Minibinder design against a Solirubrobacterales autotransporter

The target is an autotransporter from Solirubrobacterales, possibly a single domain of it, with this sequence: MATSSATATGRDRPVKEHVDLVLVKKSGMTKFEHKGRATGTVAGTVRSRITLTHSVVLKGTVTITTAAGAVRMTVDGRARSLGLRTKFTGKATIAGGTGRYAKATGVGRFTGVVNRDTWHATIDATGTYRY

The starting design is a helical minibinder of 76 residues: MPYTMAEIRALAARIEAVMPGNRDARLEIFRRDPRLKELTRRFLASPDRNDPEQREAAEVLEVALEIVEEDERARQ

The two are predicted to dock like this:
Amino acid sequence: MATSSATATGRDRPVKEHVDLVLVKKSGMTKFEHKGRATGTVAGTVRSRITLTHSVVLKGTVTITTAAGAVRMTVDGRARSLGLRTKFTGKATIAGGTGRYAKATGVGRFTGVVNRDTWHATIDATGTYRY
Amino acid sequence: MPYTMAEIRALAARIEAVMPGNRDARLEIFRRDPRLKELTRRFLASPDRNDPEQREAAEVLEVALEIVEEDERARQ
Repeated sequence: MATSSATATGRDRPVKEHVDLVLVKKSGMTKFEHKGRATGTVAGTVRSRITLTHSVVLKGTVTITTAAGAVRMTVDGRARSLGLRTKFTGKATIAGGTGRYAKATGVGRFTGVVNRDTWHATIDATGTYRY
Repeated sequence: MPYTMAEIRALAARIEAVMPGNRDARLEIFRRDPRLKELTRRFLASPDRNDPEQREAAEVLEVALEIVEEDERARQ
């Protein structure tokens, strides 16, 4: 029985990500689902569900799925510009995972630009994580 | 040119009904009725952004006007 080995160990490690997202579903101006691809430290496919309040406050979840497991994050951010190409910034916090990332923890900051015609987005993030 | 909020809401709703990324459909709304560009500019000069309805309409119309103006510049 190996229950005592459940503790995540090791040091915080840097993470750097670039994510490209395309719109899957939009409900009015408040709810968005995207899919895409992450490259960088944790590379894989991405799915997200975002609630946008008053076109300014962003909250939601993002999952990166890799061959070794998935990382699920909560995100919390804010619009920093208006217009066709809207800049967003915020924080991402690891909220769970599977496989390699089952015990992952971490936090990062992101910046992104969304095109408010197509709702495609590009995001760059940095931070630290353990797994 | 005077405008009503009913006119602004109707225009914003027409624009939002267009599928994301269908630029030609958005441009066609403004091509069919040239008054709409001036209506949009008049509203965007001073929207009440503390009113949720006006804020939402302004955000939709800012994007649409930007697209129209990009198209006009590309045509010279």

The site lies mostly on target loops, which supply Gly28, Met29, His54, Ser55, Leu82 to Leu84 and Arg116 to Thr118. Strands add Leu23, Lys26, Val56, Arg85 and Trp119. The binder lays its fourth helix along the target's His54, Ser55, Met29, Arg116, Leu84 and Arg85. Its first helix reaches the target's Lys26 and Met29, while the following loop and second helix meet the target's Leu23 and Asp117.

All structures and binding outcomes here come from computation, not from experiment. Each trial makes its swaps in the parent sequence, meaning the best design so far, and is judged against it.

1. The binder receives leucine in place of Pro20 and lysine in place of Glu70. Pro20, in the loop after the first helix, rests against the target's Leu23, and Glu70, on the fourth helix, forms a salt bridge with the target's Arg85. The variant is predicted to bind far more weakly, and neither swap is kept. The model finds no reliable placement for it. Losing proline may loosen the loop, and lysine would face a like charge, but this trial cannot separate the two effects.

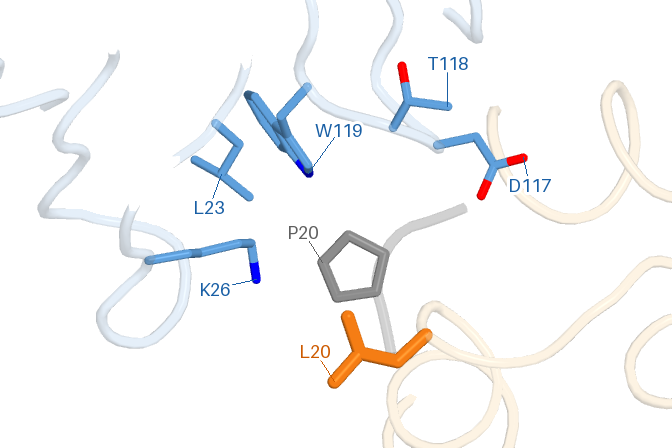
Leucine (orange) in place of Pro20 (gray), overlaid on the parent's pose, with the target's Leu23, Lys26 and Asp117 to Trp119 in blue. Here and below, any dashes link polar atoms that lie close in one sampled model; the description keeps to bonds found in a majority of the models.

2. Arginine goes in place of the binder's Pro20, the residue lying against the target's Leu23, with no other swap. By the model, this design is far less likely to bind, so the parent sequence stands. There is no trustworthy complex to inspect. A long, charged side chain is probably a poor substitute for a compact ring that both restrains the backbone and suits a hydrophobic neighbour.

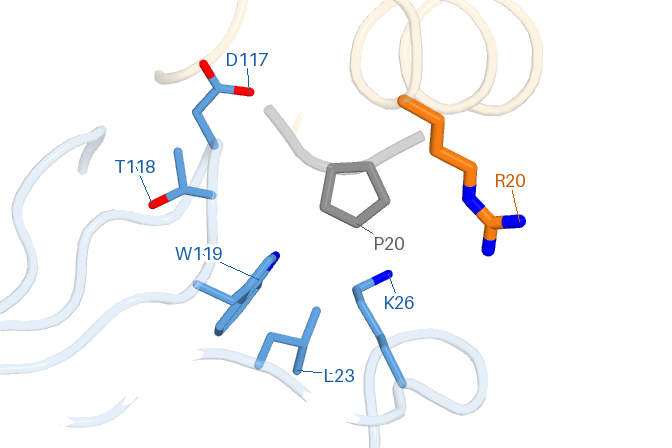
Arginine in place of Pro20, overlaid on the parent's pose near the target's Leu23, Lys26 and Thr118.

3. The fourth helix takes glutamine in place of Glu59 and histidine in place of Glu62. Glu59 packs against and hydrogen-bonds to the target's Ser55 and forms a salt bridge with its Arg116, while Glu62 only grazes the target's Leu82 and Gly83. The pair is predicted to improve binding, and both swaps enter the parent sequence. Gln59 gives up the salt bridge but lies against Ser55, Leu82 and Arg116, and His62 stays as peripheral as its predecessor. Removing negative charge beside the hydrophobic Leu82 may help, though neither swap can be credited alone.

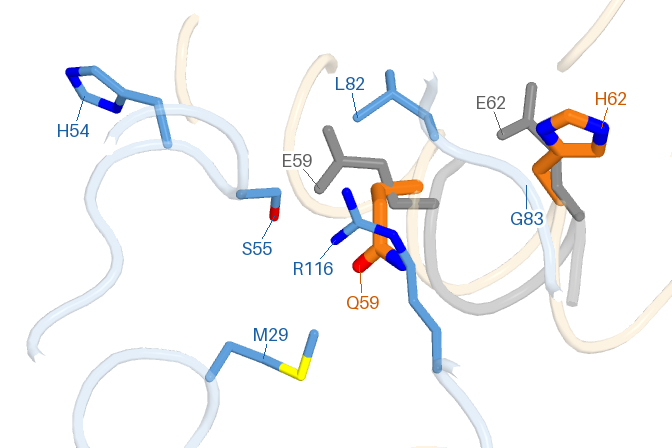
Glutamine in place of Glu59 and histidine in place of Glu62, with the target's Ser55, Leu82, Gly83 and Arg116.

4. This trial puts leucine in place of Gly21, a binder loop residue whose backbone hydrogen-bonds to the backbone of the target's Asp117. The variant underperforms badly in silico and is dropped. No dependable binding mode emerges. Glycine allows close approach and backbone angles that other residues adopt with difficulty, and this contact may need one or both.

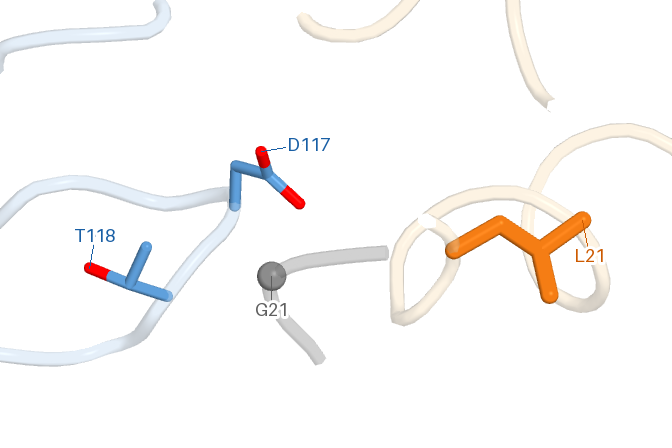
Leucine in place of Gly21, overlaid on the parent's pose beside the target's Asp117 and Thr118.

5. The binder's fourth helix gets tryptophan in place of Arg55 and alanine in place of Val60. In the parent sequence, Arg55 just brushes the target's His54, and Val60 sits against the target's Met29. Together the swaps are predicted to impair binding, and both are discarded. Trp55 reaches the target's Val56 and Leu82, the binder's Glu56 gains contact with His54, and its His62 settles onto Leu82 and Gly83. Ala60, however, makes no lasting contact. Lost hydrophobic packing on Met29 could outweigh the gains, but the tryptophan may also be at fault.

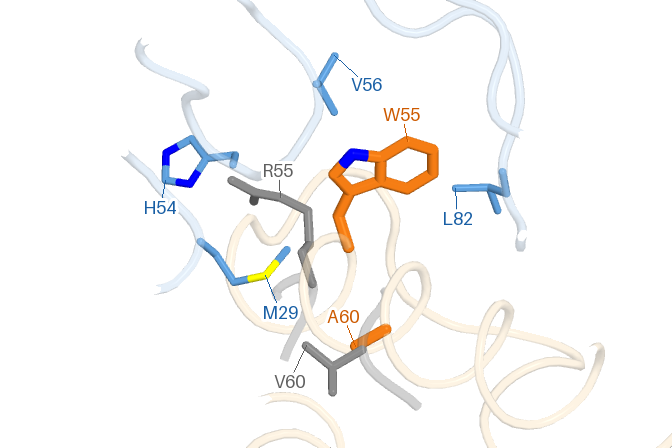
Tryptophan in place of Arg55 and alanine in place of Val60, with the target's Met29, His54, Val56 and Leu82.

6. The swap is tyrosine in place of the binder's Pro20, which in the current parent sequence touches both Leu23 and Thr118 of the target. Predicted binding is much weaker, and proline stays. The model cannot dock the variant with confidence. Aliphatic, charged and aromatic replacements have all fared poorly here, although leucine was tried only alongside another swap. This suggests that proline's small size or its hold on the loop is what matters.

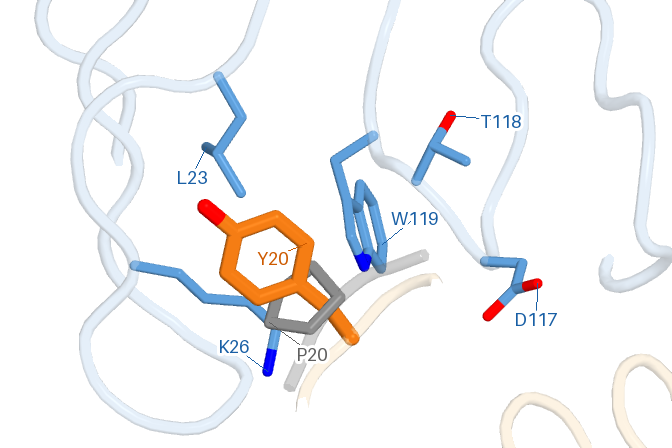
Tyrosine in place of Pro20, with the target's Leu23, Lys26, Thr118 and Trp119.

7. The binder loop takes threonine in place of Asn22, which has only a glancing contact with the target's Asp117. The swap is predicted to be strongly deleterious and is not retained. The variant has no convincing bound position, and so faint an original contact does not explain why. Asparagine often stabilises turns, so a beta-branched residue might distort the loop that presents Pro20 and Gly21.

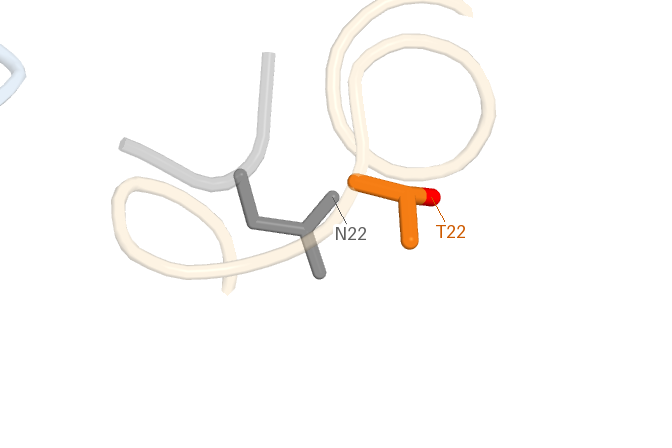
Threonine in place of Asn22, overlaid on the parent's pose, with no target residue near enough to be drawn.

8. Methionine is tried in place of Glu16, on the binder's first helix. This glutamate lies against the target's Met29, and in the starting design it also forms a salt bridge with the target's Lys26. The model makes the variant much less likely to bind, leaving the parent sequence unchanged. Its placement on the target is uncertain. Methionine could in principle pack against Met29, so the result hints that a carboxylate near the target's lysine is worth more than added hydrophobicity.

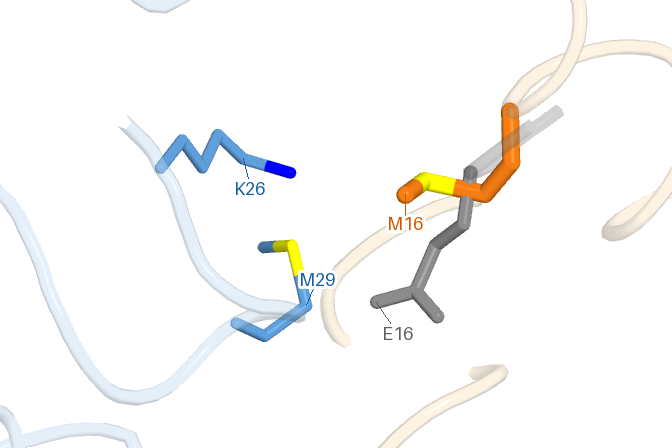
Methionine in place of Glu16, with the target's Lys26 and Met29.

9. The binder's second helix takes lysine in place of Arg26, which forms a salt bridge with the target's Asp117. This design is predicted to bind far more tightly and becomes the parent sequence. The binder's new Lys26 keeps the salt bridge, and its Gln59 gains contact with the target's Met29. These small differences do not readily explain so large a gain. Possibly lysine's smaller charged tip fits beside Asp117 more easily than arginine's broad guanidinium group.

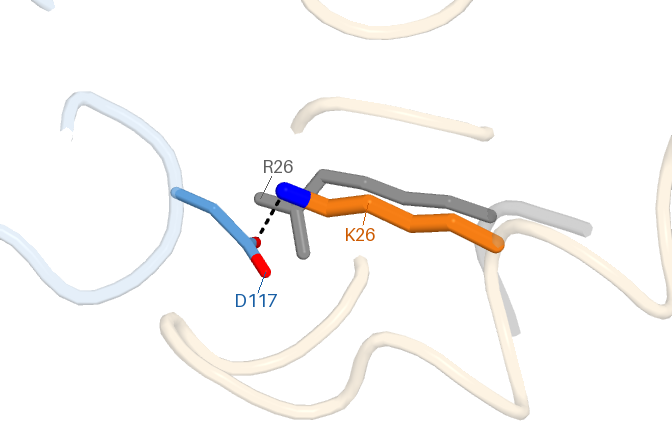
Lysine in place of the binder's Arg26, with the target's Asp117.

10. Leucine goes in place of Arg49, which sits in a binder loop ahead of the fourth helix and has no persistent contact with the target. The variant outperforms the parent sequence in silico, and the swap is carried forward. Leu49 itself only skims the target's Leu82, but its surroundings change. The binder's Pro52 now packs against the target's His54, Glu56 hydrogen-bonds to that histidine, and Arg55 lies against Leu82. Meanwhile Gln59 loses its contact with Met29 and a hydrogen bond to the Leu82 backbone. The benefit may be indirect, arising from a better seating of the start of the helix.

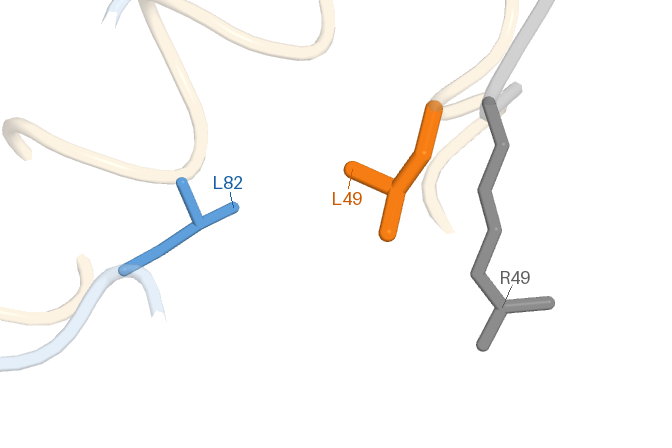
Leucine in place of Arg49 near the target's Leu82, with the earlier binder overlaid on the variant's pose.

11. This trial has lysine in place of the binder's Val63, a fourth-helix residue surrounded by the target's Gly83, Leu84, Arg116 and Asp117. The swap is predicted to impair binding severely and is rejected. The model settles on no credible complex. Although Asp117 offers an opposite charge, lysine would probably crowd a spot that fits valine and bring a partly buried positive charge close to Arg116.

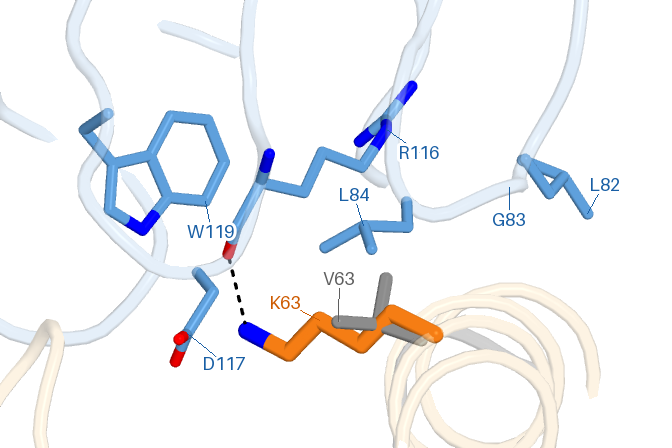
Lysine in place of Val63, with the target's Gly83, Leu84, Arg116 and Asp117.

12. Arginine is put in place of the binder's Gly21, the backbone hydrogen-bonding partner of the target's Asp117. The design is predicted to bind much more weakly, so glycine remains. Arg21 lies against the target's Thr118, but the backbone hydrogen bond disappears. The binder's Pro20 also loses Thr118, Glu66 loses Gly83 and Ile67 loses Leu84. As with leucine, a bulky side chain here seems to keep the loop from sitting properly, even when its charge complements the nearby aspartate.

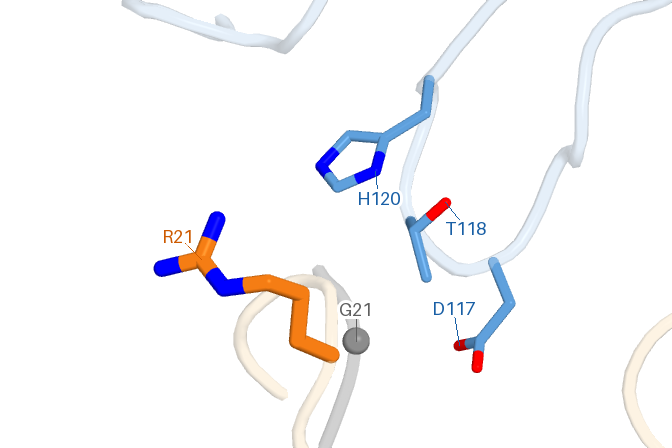
Arginine in place of Gly21, with the target's Asp117, Thr118 and His120.

13. The fourth helix receives asparagine in place of Gln59, which hydrogen-bonds to the target's Ser55 and packs against Ser55, Leu82 and Arg116. The variant falls far behind the parent sequence in silico and is set aside. Asn59 holds on to Ser55 but reaches neither Leu82 nor Arg116. The binder also loses the contact of Pro52 and the hydrogen bond of Glu56 with His54, along with the packing of Arg55 on Leu82. Since the amide is unchanged, glutamine's extra methylene probably supplies needed reach, and its greater helix propensity may contribute.

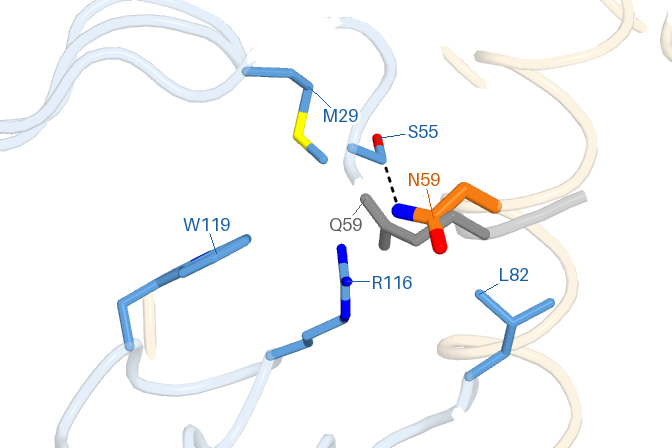
Asparagine in place of Gln59, with the target's Ser55, Leu82 and Arg116.

14. The swap is alanine in place of the binder's Glu66, a fourth-helix residue that lies against the target's Gly83 and Leu84 and hydrogen-bonds to the Leu84 backbone. It is predicted to be roughly neutral, and the parent sequence keeps its glutamate. Ala66 still touches Leu84, but the hydrogen bond and the Gly83 contact go, as does the packing of the binder's Ile67 on Leu84. These interactions may add little, or alanine's preference for helices may offset their loss.

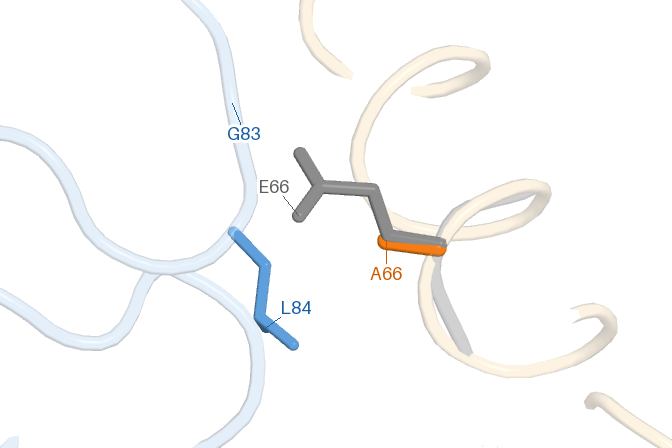
Alanine in place of Glu66, with the target's Gly83 and Leu84.

15. Glutamate goes in place of Arg23, on the binder's second helix, where it makes only light contact with the target's Leu84 and Asp117. By the model, binding becomes far less likely, and the swap is not kept. Glu23 puts a negative charge close to Asp117. Elsewhere the binder's Pro20 loses Thr118, Arg55 loses Leu82 and Glu66 loses Gly83. Repulsion is the likely cause, which would show how charge can matter at a position with very little direct contact.

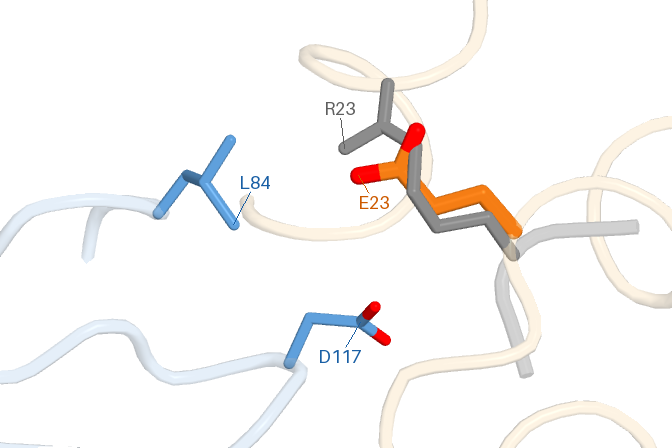
Glutamate in place of Arg23, with the target's Leu84 and Asp117.

16. The binder takes lysine in place of Glu56, a fourth-helix residue that rests against the target's Met29 and His54 and hydrogen-bonds to the histidine. The swap is predicted to be highly deleterious, and the parent sequence is retained. Lys56 keeps Met29 but loses His54. The binder's Pro52 also leaves His54, Arg55 leaves Leu82, and Glu16 loses its salt bridge with the target's Lys26. Lysine cannot accept a hydrogen bond, and its charge probably sits poorly against an already basic site.

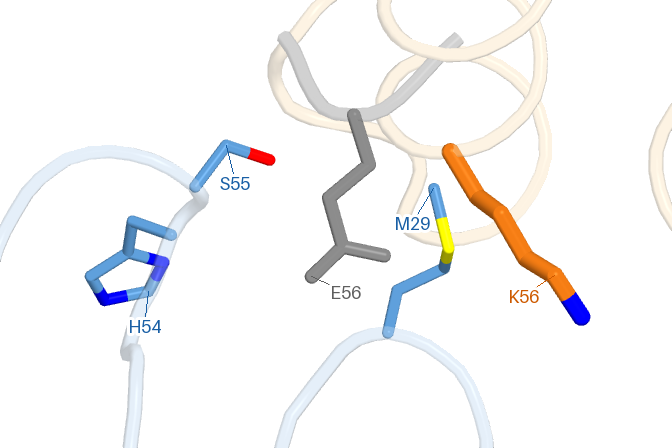
Lysine in place of Glu56, with the target's Met29, His54 and Ser55.

The best design overall comes from trial 10. It carries lysine in place of Arg26, leucine in place of Arg49, glutamine in place of Glu59 and histidine in place of Glu62. It is predicted to bind far more tightly than the starting design, with a confidently modelled interface. Its sequence is: MPYTMAEIRALAARIEAVMPGNRDAKLEIFRRDPRLKELTRRFLASPDLNDPEQREAAQVLHVALEIVEEDERARQ

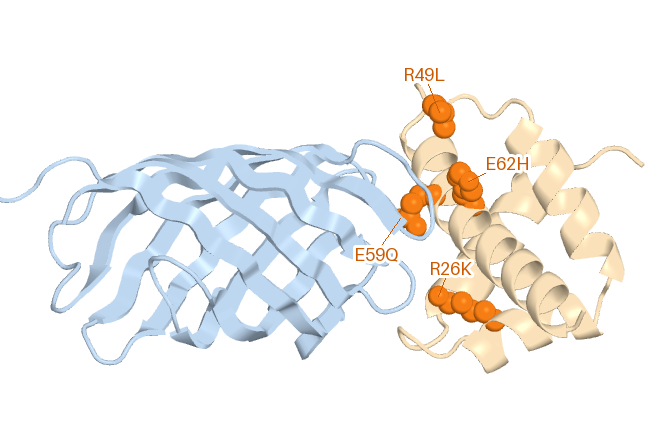
The whole final complex, with the target in pale blue, the binder in pale orange and the side chains that differ from the start as orange spheres.

Against this target, the predictions favor a compact binder loop of Pro20, Gly21 and Asn22, with the proline on the target's Leu23 and Thr118 and the glycine backbone bonded to Asp117. They also favor matched charges: lysine over arginine at binder position 26 opposite Asp117, and glutamates at 16 and 56 facing the target's Lys26 and His54. Along the fourth helix, they favor glutamine's reach at 59 and a small hydrophobic residue at 63, with leucine preferred to arginine at 49 in the preceding loop. Val60 on the target's Met29 and Glu70 opposite its Arg85 look useful, but neither was changed alone, nor was His62. Position 66 tolerates alanine. The computed results argue against bulky side chains at 20 and 21, threonine at 22, negative charge at 23, methionine at 16, a shorter amide at 59, and lysine at 56 or 63.